An antibody Fv against an RCK N-terminal domain protein

Our target is an RCK N-terminal domain-containing protein from Inconstantimicrobium porci, possibly just one domain of it. The site spans several loops, two strands and the neighboring helices, mixing acidic residues with hydrophobic ones. Every structure and binding outcome here is a computational prediction, not a measurement.

The target: MMILRLDKFILHEEAIENNIGRRKMGILIFGCNDAVSEARKNGIQYIELAEPILPQGEDYYSAMLILSDNESENIALCQAAHQYDPDIYIIVKCVNYNMKDVYNELGADRIIMPDESTNMVLAEIWRTLK

The starting Fv: VH: EVKLHQSGAELVNPGASVKISCKAPGYSSSPFKGEWVKQRPGHGLEWIGEIDTLFNTTNYNEKFKDKATFTADTSSNTAYMQLSSLTSDDSAVYYCAKSNRPYWGQGTTVTVSS VL: DIELTQSPSSMYASLGERVTITCKASQDIYKKFNWFQQKPGKSPKTLIYHASTLADGVPSRFSGSGSGQDYSLIISSLEFEDMGIYYCLQYLNFPATFGGGTKLELK

This is the structural model for those sequences.
């Protein structure tokens, strides 16, 4: 029942989109105003998440930047990312050193440790994302 | 199931170089972390190293540091491994894989002729 | 380099049998550890990552356990499609290293 309804919705959107069937919407940014400012300065398409809740729909995002100082919100959003897109590149801020292994298990691609500067780590990605 | 596409088999002369590609599916400029693995008959699997196409960082197994060079073309979602100064010991199947994902390429057979 | 010693190197098993494959590390690796399956002529397939997390699309009859230096892959009820070679991998330290493999054959 759920599968039949979802299949109809997916087929309709694929008929509107290209062979991959998803619009490219840039990157998702949660919890860091400096990262939003840098994305804007560099002309990077982005969606800012005000809450640790994924956007609805099946749009494509090239990366998810989970950068808040709230560990439980960062974990929750990182967990949800695989349900949204198993291939999405995940950058996550690790607030407590003990949580590094949790983010690895959740499939994060880059874990920003508490002794790292978020802005300095991210400085290297803006040219690549253009 | 194969989610990464590798370039085709190579037959090359000793001393030459070869460049193997590994393309991730998706839209252009979709970064990923890739790993490279060597498989020779009777020698099991050897980890060569990894590349991050977003941060342009690489980590090599010291055994392969002077043999393999990783590059990437982020706009085409493609990682590359170049193998240099080929010898018969380099004849193998080479795989790429995504880090922290259950995805492997189909493999690229390199044969170094005598 | 961290050495992984995989046991047994080969085994025969019957359909429906419980199969256990072990992998011992030369030092504690803190569950930075994966299992792979490779069928003849095919690329490896990730079965389990982080010692115990089942990869997408892998049947629930597969499970992983262990900590410290000692890790196990368990097939609760062997099926025909489970024949092949199984490899373990550690990724705590660079270079990542594989176990020698376990060939699983039908009796």
């Amino acid at each position: 029942m759920m599968i039949l309804r979802l299949d109809k919705f997916i087929l309709h959107e694929e008929a509107i989109e290209n062979n991959i069937g998803r619009r490219k919407m840039g990157i998702l940014i949660f919890g860091c105003n400096d990262a939003v400012s840098e994305a804007r300065k560099n002309g990077i398409q982005y969606i800012e998440l005000a809450e640790p809740i994924l956007p609805q729909g099946e749009d494509y995002y090239s990366a998810m930047l989970i950068l808040s100082d709230n560990e439980s919100e960062n974990i929750a959003l990182c967990q949800a990312a695989h349900q949204y897109d198993p291939d999405i590149y995940i950058i996550v801020k690790c607030v407590n050193y003990n949580m590094k292994d949790v983010y690895n298990e959740l499939g994060a691609d880059r874990i920003i440790m508490p002794d790292e500067s978020t802005n300095m780590v991210l400085a290297e990605i803006w040219r690549t994302l253009k | 199931e194969v989610k990464l596409h590798q370039s085709g088999a190579e037959l090359v002369n000793p001393g030459a170089s070869v460049k193997i590609s590994c393309k991730a599916p998706g839209y252009s400029s979709s970064p990923f972390k890739g790993e490279w693995v060597k498989q020779r008959p009777g020698h099991g699997l050897e980890w060569i190293g990894e590349i991050d196409t977003l941060f342009n960082t690489t980590n090599y197994n010291e055994k392969f540091k002077d043999k393999a060079t990783f590059t990437a073309d982020t706009s085409s979602n493609t990682a590359y491994m170049q193998l240099s100064s080929l010898t018969s010991d380099d004849s193998a199947v080479y795989y790429c894989a995504k880090s922290n994902r259950p995805y492997w390429g189909q493999g690229t057979t390199v044969t170094v002729s005598s | 380099d961290i050495e992984l010693t995989q046991s047994p190197s080969s085994m025969y098993a019957s359909l429906g049998e419980r199969v256990t494959i072990t992998c011992k590390a030369s030092q504690d690796i803190y569950k930075k550890f994966n299992w792979f399956q490779q069928k003849p002529g095919k690329s490896p397939k990730t079965l389990i990552y982080h010692a115990s997390t089942l990869a997408d699309g892998v049947p629930s009859r597969f499970s992983g356990s262990g900590s410290g230096q000692d890790y196990s892959l368990i097939i609760s009820s062997l099926e025909f499609e489970d024949m092949g070679i199984y490899y373990c991998l550690q990724y705590l330290n660079f270079p990542a290293t594989f176990g020698g493999g376990t060939k699983l054959e039908l009796k």

HC and LC mark the binder's heavy and light chains, each numbered sequentially; residues without a prefix are the target's. Initially, HC L54 and HC F55 lie against Y89 and I125, basic HC residues face D87 and D109, and the light chain reaches D101 and E105. Each variant is compared with the parent, the best design so far.

If HC Y27Q is introduced, the predicted verdict is essentially no change. The CDR-H1 tyrosine rests against R22, K24 and Y60 and hydrogen-bonds to the R22 backbone. Glutamine holds no steady contact and the pose shifts, so those interactions appear dispensable.

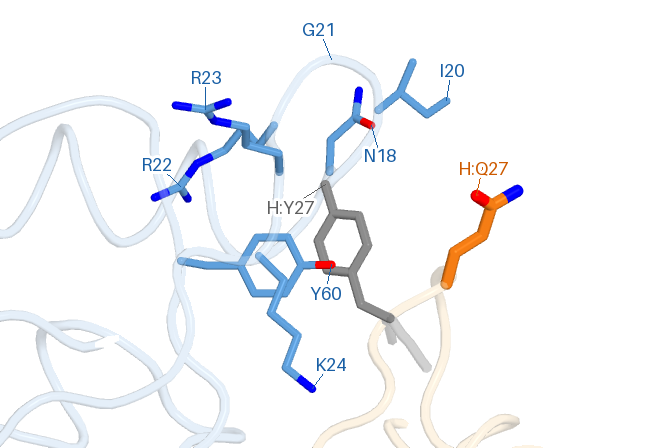
HC Y27Q near R22, K24 and Y60, with the old side chain gray, the new one orange and target residues blue. The close-ups each come from a single predicted structure, whose polar contacts are dashed; the description keeps to bonds found in a majority of the models.

The HC R101K change seems to do little to predicted binding. This CDR-H3 arginine forms a salt bridge with D109 and hydrogen bonds to the backbones of P86, I88 and G107. Lysine keeps the charge but only grazes them in a shifted pose. The contacts don't explain why that costs so little.

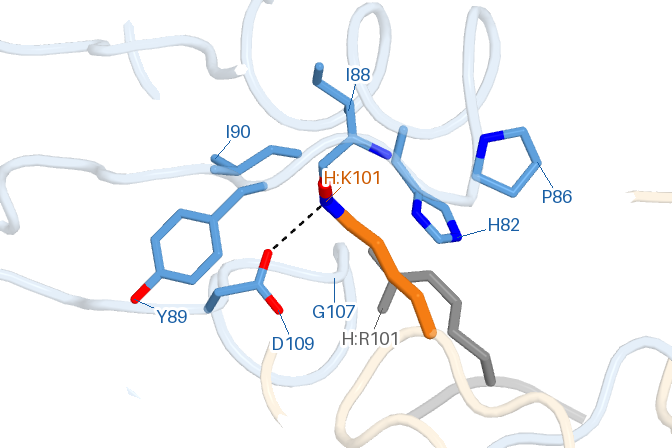
HC R101K near P86, I88, G107 and D109, with the old binder laid onto the new pose.

Given HC Y27S, the binder is expected to bind about as before. Like glutamine, serine gives up the tyrosine's contacts, and HC S28 again loses its backbone hydrogen bond to K24 as the pose moves. The starting design remains the parent.

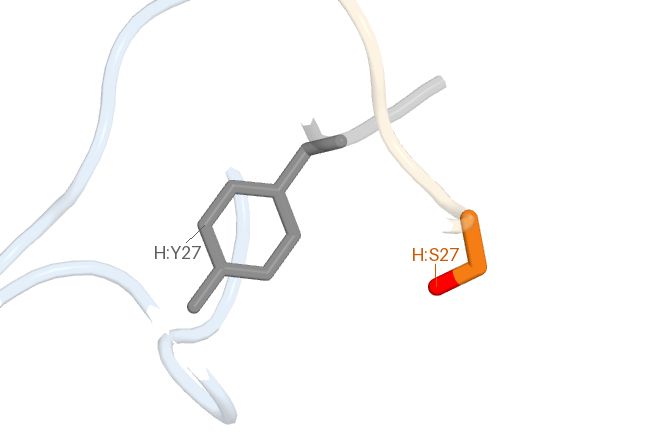
HC Y27S, with the old binder laid onto the new pose and no target residue close enough to draw.

For HC D52N+L54I+N100K, we'd expect far weaker binding than the parent's. In the parent, HC D52 hydrogen-bonds to Y89, HC L54 nestles among Y89, I125, T128 and L129, and HC N100 bonds to the A108 backbone. The variant finds no reliable pose, and on its own it can't tell us which mutation is responsible.

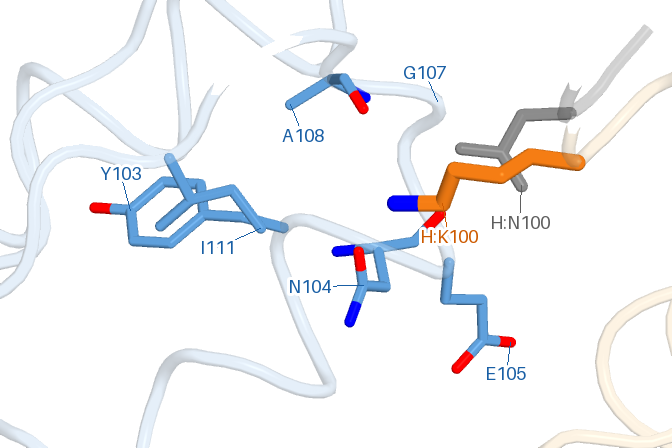
HC N100K near N104, G107 and A108, with the variant laid onto the parent's pose.

With HC N100K alone, the predicted interface is better than the parent's. Replacing asparagine's single hydrogen bond, the lysine makes a salt bridge with D109 and bonds to the I88 and G107 backbones. A long, cationic side chain plausibly suits this cluster of carbonyls beside an acid. The pose shifts, HC R101 releases the P86 and I88 backbones, and LC Y30 gains D101. This becomes the parent.

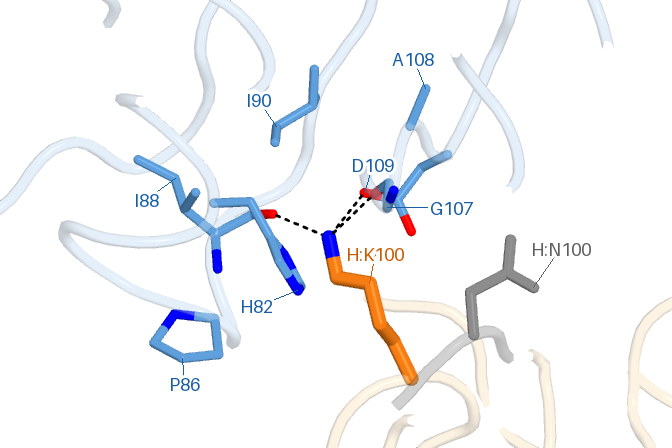
HC N100K among H82, I88, G107 and D109.

HC K33R, placed in this parent, shifts predicted binding sharply for the worse. The CDR-H1 lysine lies against D109 and hydrogen-bonds to its backbone, whereas arginine rests on Y89. The charge is retained, so the bulkier guanidinium probably fits the spot poorly.

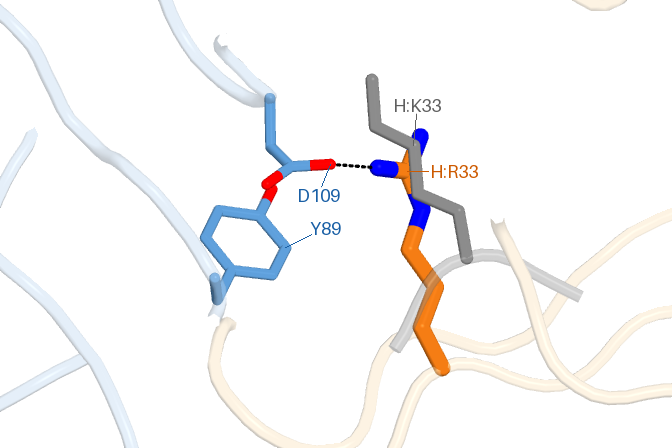
HC K33R beside Y89 and D109.

If we introduce HC K33A, the predicted verdict is a large impairment. Alanine makes no lasting contact, the pose moves, and HC Y27 loses its hold on R22, K24 and Y60. Both replacements abandon D109, suggesting that lysine's particular reach and tip matter.

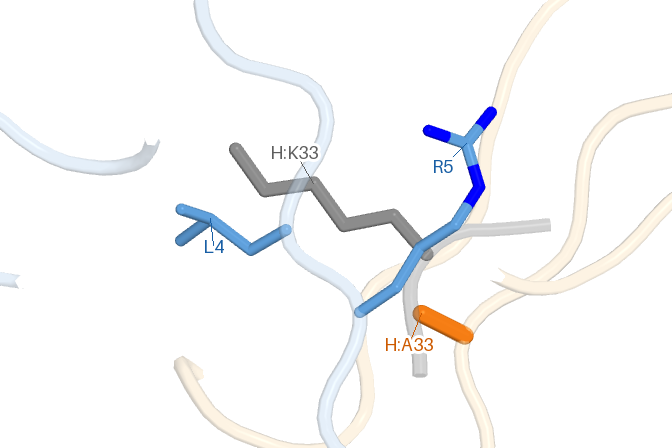
HC K33A near L4 and R5, with the old binder laid onto the new pose.

HC S29P+S30T with LC K32Q seems to help predicted binding. HC S29 only brushes the target, while proline sits against L129 and makes a backbone hydrogen bond to Y60; it may also stiffen CDR-H1. Threonine preserves the serine's bond to Y60. LC Q32 keeps the lysine's contact with N104 and adds a bond to its backbone. We can't divide the credit, and all three pass into the new parent.

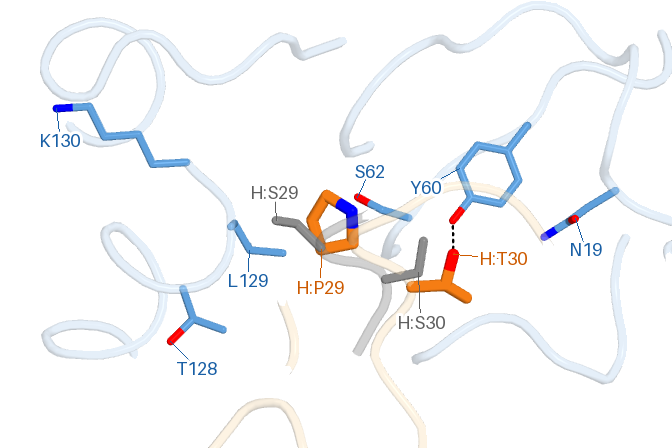
HC S29P+S30T near Y60, S62, T128 and L129.

Given LC Y30F, the binder is predicted to bind about as well as the parent. Either ring in CDR-L1 leans on D101, so the hydroxyl looks unnecessary, although HC P29 loses its bond to Y60. The parent stays.

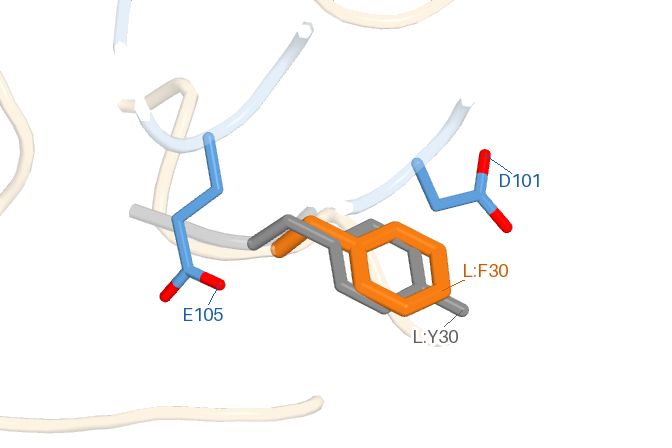
LC Y30F beside D101 and E105.

For the HC F55Y variant, we'd expect much weaker binding. The CDR-H2 phenylalanine fits among Y89, I91, R110, V121 and I125, a largely hydrophobic patch. Tyrosine hydrogen-bonds to the V121 backbone but loses I91 and I125, and in the shifted pose HC L54 leaves L129. The hydroxyl apparently gains its partner at the expense of the ring's fit.

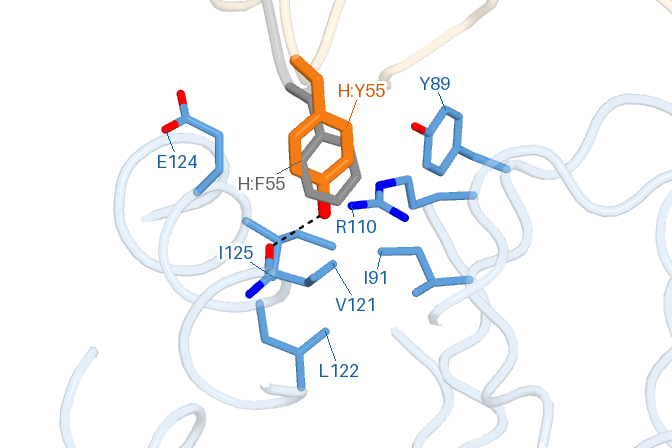
HC F55Y among Y89, I91, R110, V121, E124 and I125.

With HC D52K, the predicted interface is far worse than the parent's. The CDR-H2 aspartate touches and hydrogen-bonds to Y89; with lysine, no dependable pose emerges. Length and charge both change, and either could be the cause.

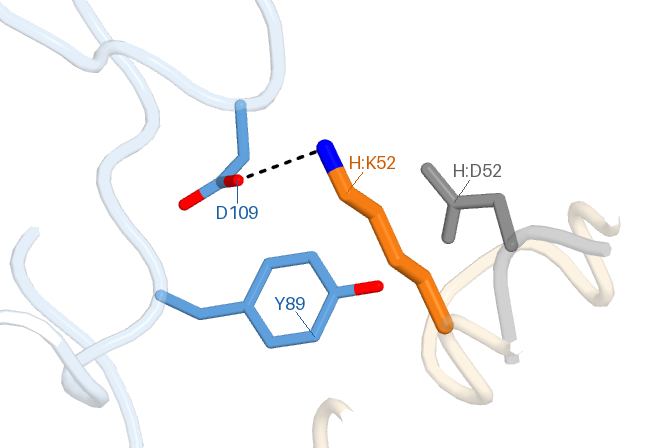
HC D52K near Y89 and D109.

HC Y27M+R101M with LC Q32K shifts predicted binding unfavorably. HC M27 drops the tyrosine's contacts along N19 to K24 and with Y60. HC M101 still touches P86 but cannot form the salt bridge that arginine now makes with D87. LC K32 trades N104 for a salt bridge with E105. The pose also moves, and no single mutation can be blamed.

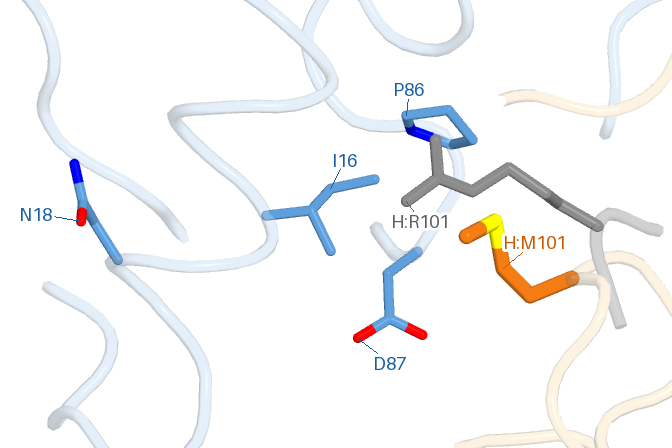
HC R101M near P86 and D87.

If HC Y27L is introduced, the predicted verdict is little or no change. Leucine keeps none of the tyrosine's contacts, but as the pose shifts, HC P25 meets I20 and G21 and HC S28 meets K24. Those neighbors may compensate. We keep the parent.

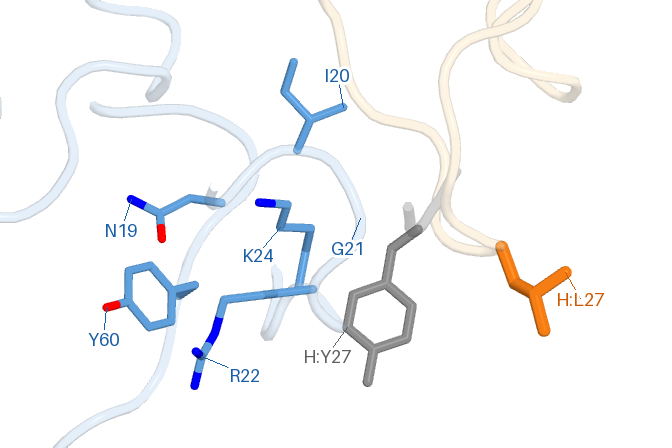
HC Y27L near I20, G21, R22, K24 and Y60.

The HC D52N change seems to hurt predicted binding badly. Asparagine is about aspartate's size and can hydrogen-bond, yet no reliable pose replaces the one with the Y89 bond. Together with the lysine result, this suggests that the carboxylate itself matters. It could also account for the earlier HC D52N+L54I+N100K outcome.

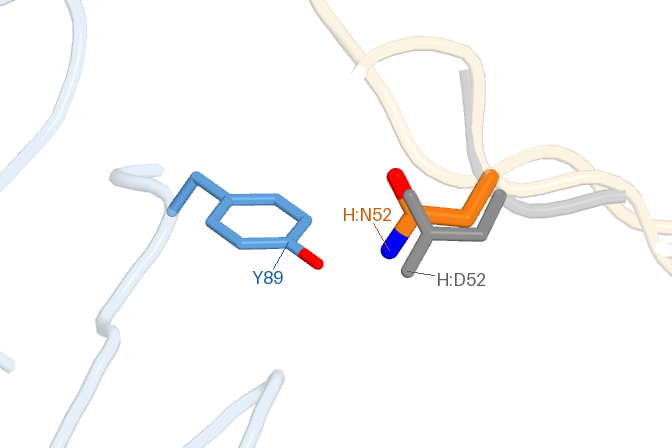
HC D52N beside Y89, with the variant laid onto the parent's pose.

Given HC G26L, the binder is predicted to bind worse than the parent. Glycine just skims N19, and leucine just skims N18. The pose shifts and HC Y27 loses R22, K24 and Y60. Since those contacts are dispensable in other variants, the cost may lie in CDR-H1 losing glycine's backbone freedom.

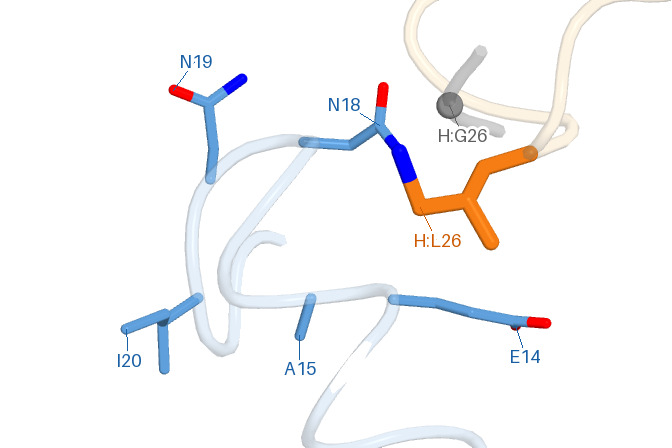
HC G26L near N18, N19 and I20.

The best design overall carries HC S29P+S30T+N100K and LC K32Q. It is predicted to bind far better than the start, with a confidently modelled interface.

Its sequence: VH: EVKLHQSGAELVNPGASVKISCKAPGYSPTPFKGEWVKQRPGHGLEWIGEIDTLFNTTNYNEKFKDKATFTADTSSNTAYMQLSSLTSDDSAVYYCAKSKRPYWGQGTTVTVSS VL: DIELTQSPSSMYASLGERVTITCKASQDIYKQFNWFQQKPGKSPKTLIYHASTLADGVPSRFSGSGSGQDYSLIISSLEFEDMGIYYCLQYLNFPATFGGGTKLELK

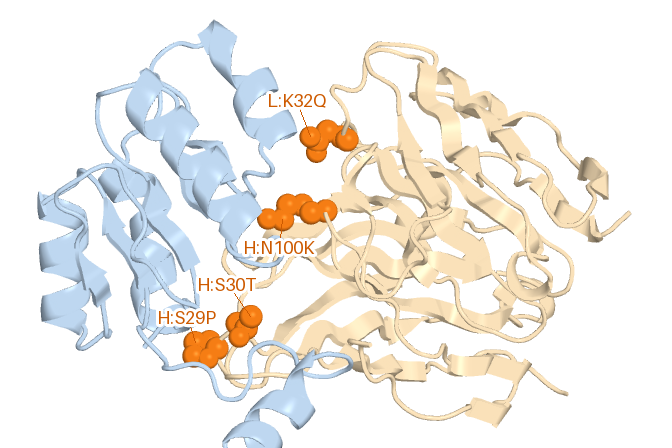
The final complex, with the target pale blue, the binder pale orange and side chains that differ from the start as orange spheres.

So what does this target want? The predictions favor an interface built around Y89 and D109: aspartate at HC 52 to bond with Y89, phenylalanine at HC 55 for the I91, V121 and I125 patch, and lysines at HC 33 and HC 100 for D109 and the nearby backbone. HC L54 also covers the hydrophobic patch, though it is never changed alone. As a group, proline at HC 29, threonine at HC 30 and glutamine at LC 32 are favored, meeting L129, Y60 and N104.

There is latitude at HC 27, despite its many contacts; LC 30 accepts either tyrosine or phenylalanine, and HC 101 tolerates lysine in the starting design. The predictions argue against leucine at HC 26, a hydroxyl on HC F55, and replacing HC D52 or HC K33, even with close chemical relatives.